# Editing a minibinder against a HEPN domain protein

A phenylalanine projects from a helix of the target, a HEPN domain-containing protein from Sulfolobales, into the middle of the binding site. Tyrosines and charged side chains lie around it, facing an 88-residue helical minibinder.

Target sequence: MSFLKDRAEEFLDNARYDLSKGYYNLTLFNVEQFIQLYAKYILYLKSGDYPKTHNILDLLKNVQLLYGDRCDIKDFINKNRDFLYVIYFSYTQGRYFGTQFSKEDAERSINVAELFRDIGRCLIT

Starting binder: MTDEELVEAVVEKLKKALTPGVTFSELIMIVARVGDEVSEEHGVDLDLGEVLPELLNESPVDMPNFDPEKFVEAMREELEEYLKRKKQ

In silico complex, binder last:
């Protein structure tokens, strides 16, 4: 199941590239894909399966439930809850004409992704 | 607290917080924060982020022409439906 991790890392790399080009909507989209796949990967490592949902809030809740309150996962979710919804809805941006994310939104999304990646590595160690 | 009282608490906070000039990220973050405020003030477990997928599917938001009153009315309707489903 390492393809989930490899694919997630590719999305995070794409997000970093998009930020450097000023493609802020794409930055958030690729961050959302990273969080979704990485959460599925670490859930798979613990239980041999993962939920079929695309909702990253649900996936993160499942990570916390399955791994317990370790590596600051609960604090991460609580502090970033509102912005995680922003990330989640970025993939539906095509339905909302005129949606434009700022550089600050994109930068924050990268920081959230990097922090979750570090938390995930802690949880599985 | 009744479902009607919960819905009115959410609606009143959204009316105060939303303006025509909000960005999409601000709109989403305001909605989530209102849910947290109502939950804390009334001792309930309400996550308005769970309402947003159906709301945005049923009443897509045209951000250049964002109408706070129209959004609040859509939220009222969808929150009422959400609370009914959660009781089943």
């Amino acid at each position: 199941m390492s393809f989930l991790k490899d694919r997630a890392e590719e999305f995070l790399d794409n997000a970093r590239y998009d930020l450097s080009k000023g493609y802020y909507n794409l930055t958030l989209f690729n961050v959302e894909q990273f969080i979704q796949l990485y959460a599925k990967y670490i859930l798979y490592l613990k239980s041999g399966d993962y939920p079929k949902t695309h909702n990253i809030l649900d996936l993160l809740k499942n990570v916390q439930l399955l791994y317990g309150d370790r590596c600051d996962i609960k604090d991460f979710i609580n502090k970033n809850r509102d912005f995680l919804y922003v990330i989640y809805f970025s993939y539906t941006q095509g339905r909302y004409f005129g949606t434009q994310f700022s550089k600050e939104d994109a930068e924050r999304s990268i920081n959230v992704a990097e922090l979750f990646r570090d938390i995930g590595r802690c949880l599985i160690t | 607290m009744t479902d009607e009282e919960l819905v009115e608490a959410v609606v009143e906070k959204l009316k105060k917080a939303l303006t025509p000039g909000v960005t999409f990220s601000e709109l989403i973050m305001i909605v989530a924060r209102v849910g947290d405020e109502v939950s804390e003030e009334h001792g309930v477990d309400l996550d308005l982020g769970e309402v947003l997928p159906e709301l945005l599917n049923e009443s897509p938001v045209d951000m250049p022409n964002f109408d706070p009153e129209k959004f609040v009315e859509a939220m009222r309707e969808e929150l009422e439906e959400y609370l009914k489903r959660k009781k089943q």

Every structure and outcome here comes from computing and comparing model complexes, not from measurement. Each step edits the template, meaning the best design so far. Residues belong to the binder unless marked as the target's, like that central phenylalanine, target F89.

## Helix 2 and the start of helix 3

Step 1. How does predicted affinity change with S25→Y and V61→L?

Result: Predicted affinity falls sharply, and both edits are dropped. S25, on helix 2, rests against target V86 and hydrogen-bonds to target D105, while loop residue V61 only grazes target F97. The variant cannot be placed reliably on the target. Tyrosine may crowd the serine's niche, but the two effects cannot be separated.

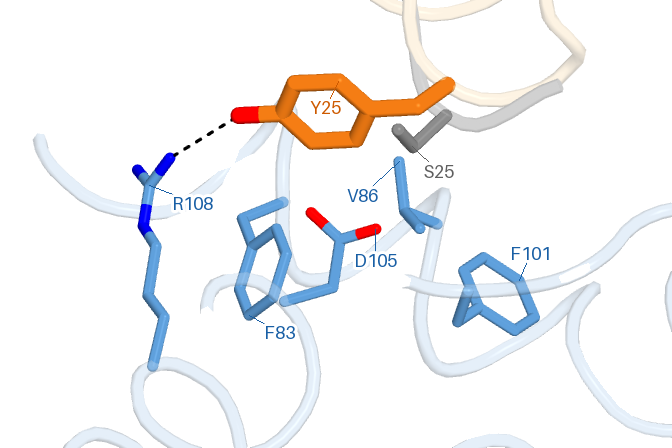
S25→Y beside target F83, V86, F101, D105 and R108, with the old side chain gray, the new one orange and target residues blue. These views use one predicted model apiece and draw its polar contacts as dashes; the discussion ignores those that don't recur across predictions.

Step 2. Would ordering S25→N give a better binder than the template?

Result: No, it is predicted to be far worse, so S25 stays. This edit alone leaves the binding arrangement uncertain. Asparagine is polar too, which suggests that serine's small size and the placement of its hydroxyl toward target D105 are what matter.

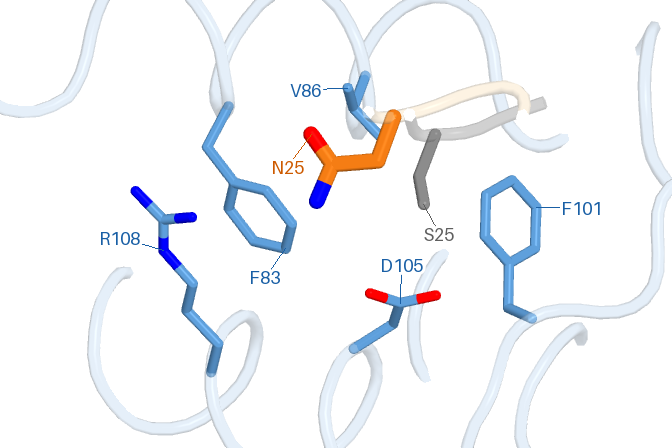
S25→N among target F83, V86, F101, D105 and R108.

Step 3. What is the predicted binding consequence of G49→A?

Result: None, and the template keeps glycine. G49, on helix 3, brushes target Y85 and F89. Alanine's methyl group settles against target Y85, while loop residue D47 stops packing on that ring, so the gain and loss may cancel.

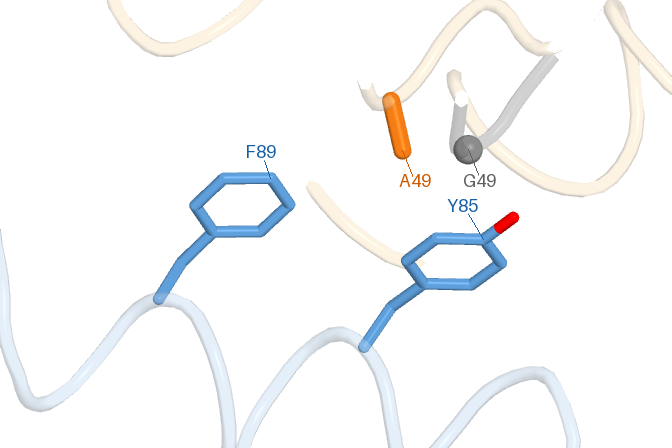
G49→A with target Y85 and F89.

Step 4. Is D36→E with D62→R a neutral change for binding?

Result: Yes, it is modelled as neutral, and neither edit is kept. On helix 2, D36 hardly reaches target R81. The longer glutamate forms a salt bridge with it but also approaches the like charge of target D82, a possible offset. In the loop, D62 has no lasting contact and R62 only skims target R95. Elsewhere, F24 and L27 gain target F97 and M29 gains target F83, while F24 loses target T99 and D47 loses its packing against target Y85.

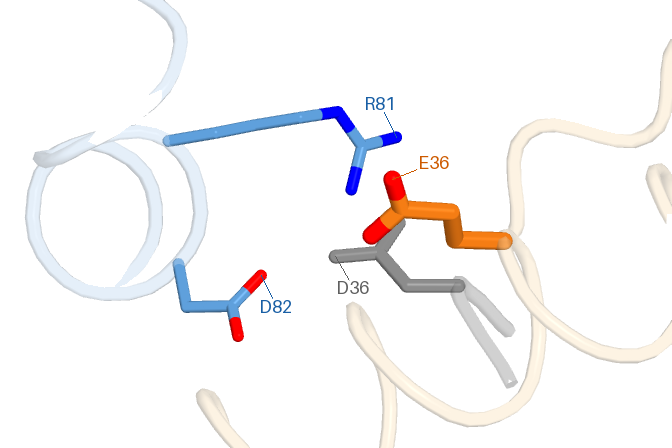
D36→E with target R81 and D82.

## Along both contact helices

Step 5. Does the N57→Q variant bind less well than the template?

Result: No, it is predicted to bind better and becomes the template. Neither amide at this helix 3 position holds a steady contact with the target. M29 gains packing against target F83, so the benefit may be indirect.

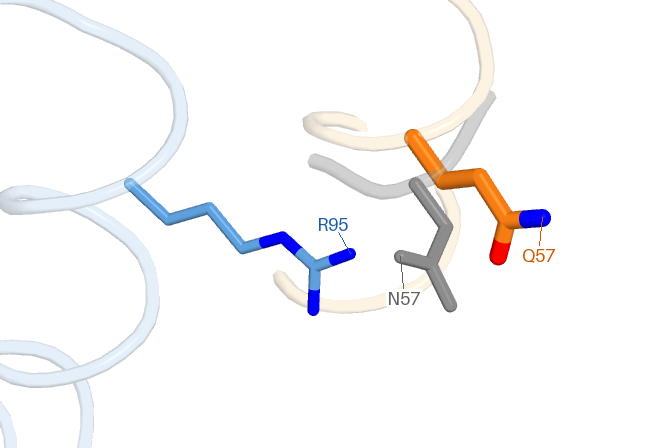
N57→Q with target R95.

Step 6. What happens to predicted affinity with G49→M?

Result: It falls steeply, and G49 remains. Methionine lies against target Y85, which glycine only brushes. Alanine makes that contact without penalty, so the contact does not explain the loss. There may be room here only for a small residue.

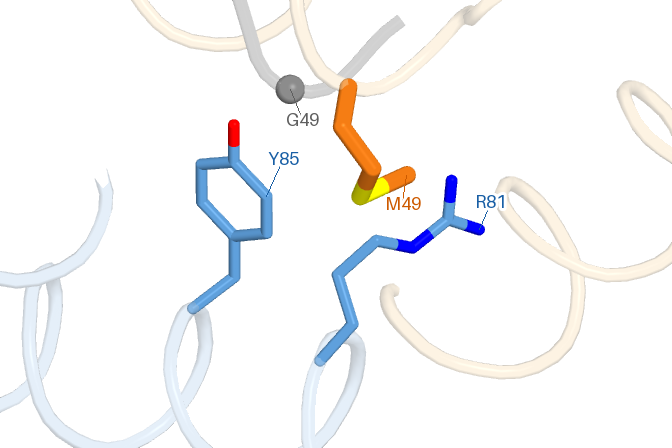
G49→M with target R81 and Y85.

Step 7. Would ordering F24→R with A32→E give a better binder?

Result: No, a much worse one is expected, and both edits are discarded. In the template's helix 2, F24 nestles among target F89, Q93, T99 and F101, and A32 touches target D82. The variant has no dependable pose. Arginine would bring charge into an aromatic patch and glutamate would face another acid, so either could be responsible.

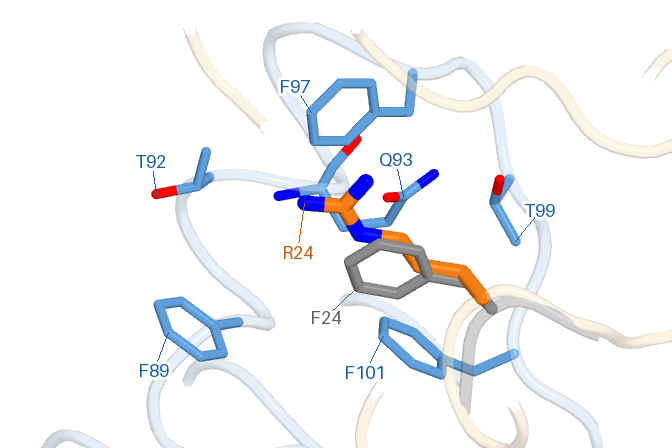
F24→R, with the variant laid onto the earlier design's pose, among target F89, T92, Q93, F97, T99 and F101.

Step 8. What does V34→I do to predicted binding?

Result: Decline, so V34 stays. Neither side chain at this helix 2 position engages the target steadily. M29 loses target F83 and D36 nears the like charge of target D82, although P64 gains target G98. The added bulk may nudge the helix.

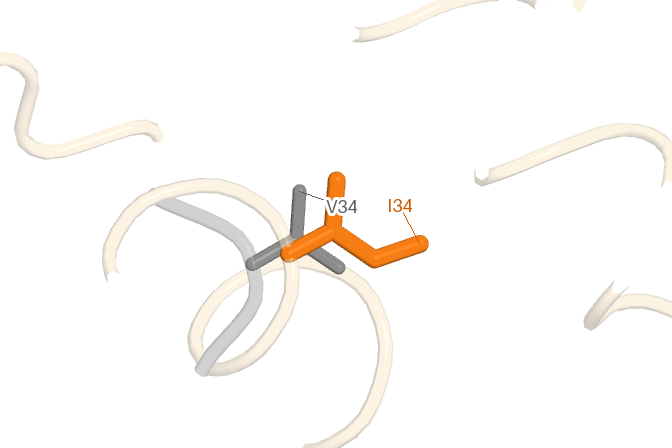
V34→I, with no target residue close enough to draw.

## Helix 3 and the following loop

Step 9. Is P53→F neutral as far as binding goes?

Result: No, it is predicted to be beneficial and joins the template. P53, on helix 3, packs against target F89, whereas phenylalanine spans target Y88, F89 and T92. The broad ring plausibly covers this aromatic surface better. A32 also gains target Y85 and D36 gains target R81, although F24 loses target F89 and D47 loses its salt bridge to target R81.

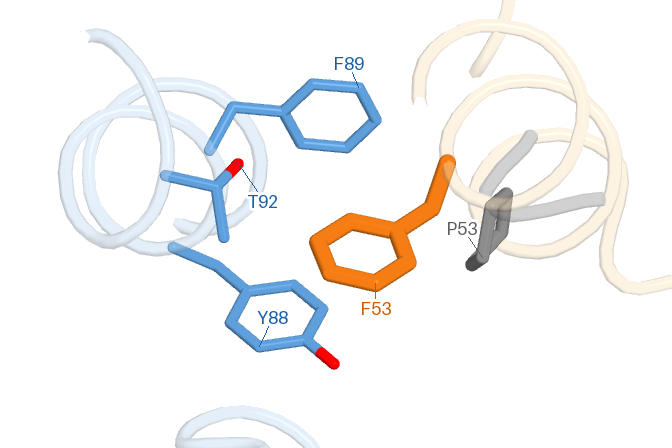
P53→F with target Y88, F89 and T92.

Step 10. Does the Q57→I variant bind less well than the template?

Result: Yes, its computed binding is weaker, and Q57 is retained. Glutamine lightly touches target T92 and R95. Isoleucine keeps no steady contact, and D36 loses its packing against target R81. A branched, nonpolar side chain may suit this edge less well than a long, polar one.

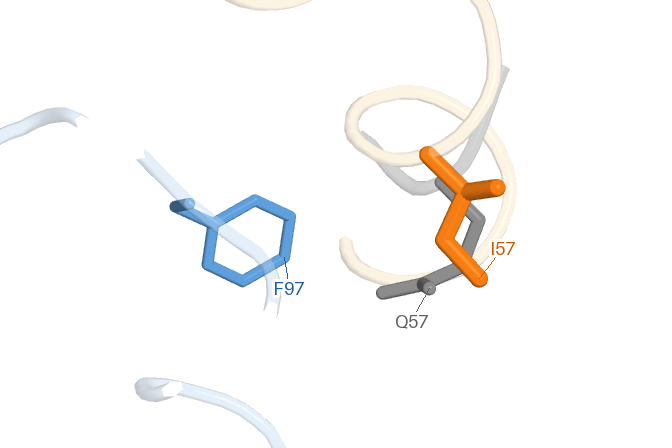
Q57→I, with the old binder laid onto the new pose, and target F97.

Step 11. How does predicted affinity respond to P60→S?

Result: It holds steady, and the template is unchanged. This loop proline just grazes target R95, and serine makes no lasting contact, so that touch appears to contribute little.

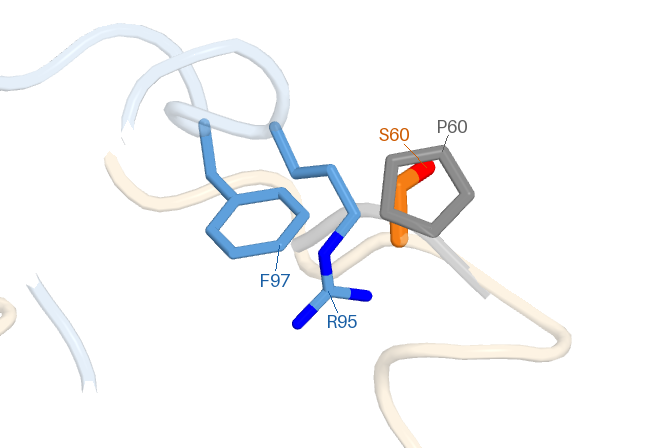
P60→S with target R95 and F97.

## The helix 2 face and its surroundings

Step 12. Would ordering M29→W give a better binder?

Result: No, the prediction is a far worse binder, so M29 stays. Methionine stretches from helix 2 across target D82, F83 and V86. With tryptophan, no trustworthy pose emerges. Its rigid rings probably cannot fit where the flexible chain does.

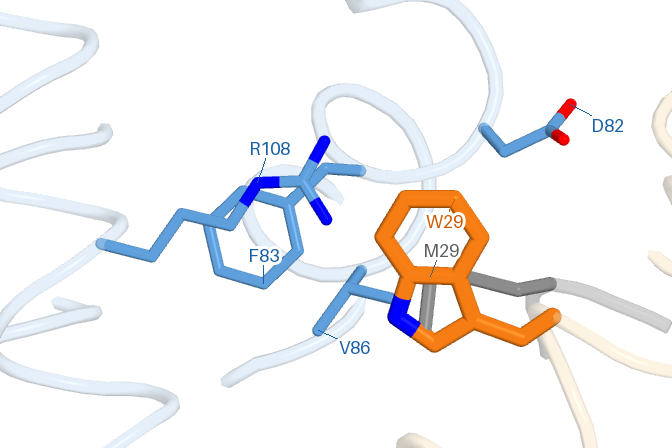
M29→W among target D82, F83, V86 and R108.

Step 13. What is the predicted consequence of F24→L with S25→W?

Result: Decline, and a large one, so neither edit is kept. In this template F24 meets target Y96, T99 and F101, while S25 touches target V86 and F101 and hydrogen-bonds to target D105. The variant's placement is uncertain. Crowding at position 25 would agree with steps 1 and 2, though losing the ring at position 24 may also matter.

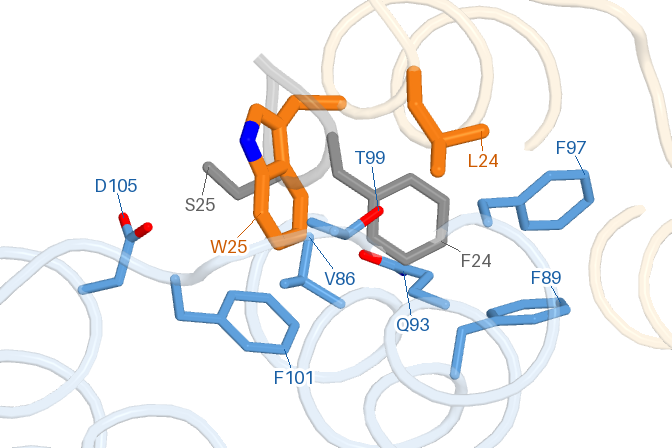
F24→L and S25→W among target V86, F89, Q93, F97, T99, F101 and D105.

Step 14. Is E50→Q a neutral change for binding?

Result: No, it is modelled as beneficial and is carried forward. Both versions of this helix 3 residue only skim target N55, Y85 and Y88, so the contacts do not explain the gain. A neutral amide may be easier to shield from water than a carboxylate.

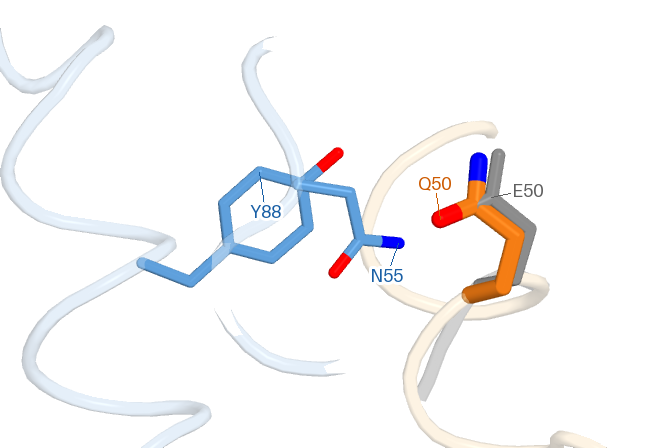
E50→Q with target N55 and Y88.

Step 15. Does the variant with A32→V and H42→M bind less well than the template?

Result: No, it is expected to bind better, and both helix 2 edits are adopted. Valine keeps alanine's contacts with target D82 and Y85 and adds target R81. Position 42 has no steady target contact before or after. D47 regains its salt bridge to target R81 and packs against target Y85, and Q50 gains a backbone hydrogen bond with that tyrosine. Valine may fill a small gap, but neither edit is tested alone.

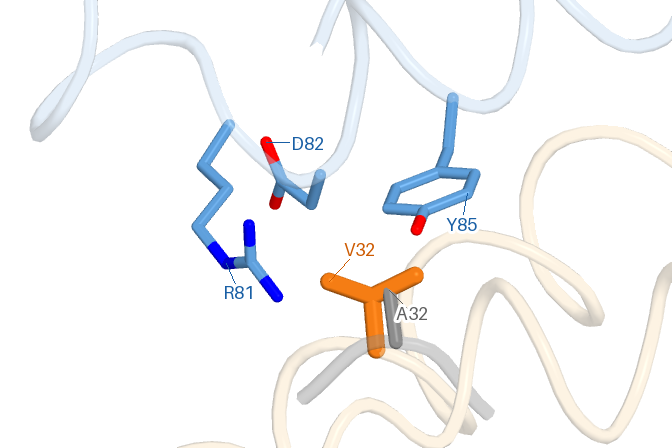
A32→V with target R81, D82 and Y85.

Step 16. How does predicted affinity change with L6→I?

Result: It stays about level, and L6 remains. Neither isomer at this helix 1 position contacts the target steadily. D47 loses its packing against target Y85, at no evident cost.

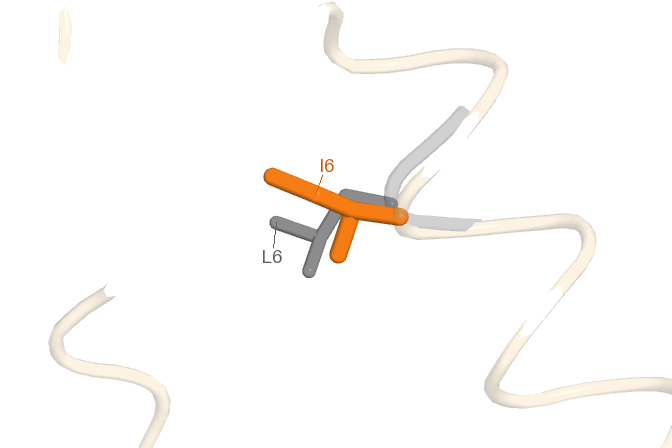
L6→I, with no target residue near enough to show.

## The whole interface

The best design is the template from step 15, carrying A32→V, H42→M, E50→Q, P53→F and N57→Q. It is predicted to bind far better than the starting binder, and its interface is modelled with confidence.

Final binder: MTDEELVEAVVEKLKKALTPGVTFSELIMIVVRVGDEVSEEMGVDLDLGQVLFELLQESPVDMPNFDPEKFVEAMREELEEYLKRKKQ

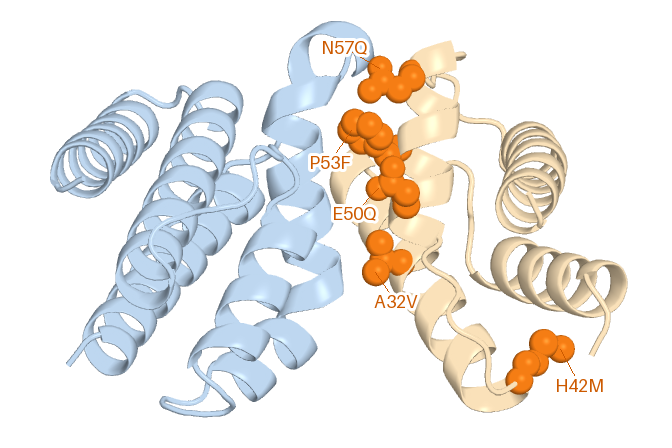
The final complex, with the target pale blue, the binder pale orange and side chains that differ from the start as orange spheres.

The predictions favor nonpolar cover for target Y85, V86, Y88 and F89. Helix 2 supplies I28, a flexible M29 and a compact V32, with the ring of F24 reaching target F89, T99 and F101. Helix 3 adds L52, L56 and an aromatic residue at position 53. Polar contacts frame this core: a small serine at 25 for target D105, R33 for target D82, and the acids D36 and D47 for target R81. Several of these positions are never edited, so their roles rest on modelled contacts alone. At the margins, glutamine is favored at 50 and 57.

The predictions argue against enlarging S25, or placing tryptophan at 29, methionine at 49, or isoleucine at 34 or 57. They also disfavor the charged pair of arginine at 24 and glutamate at 32.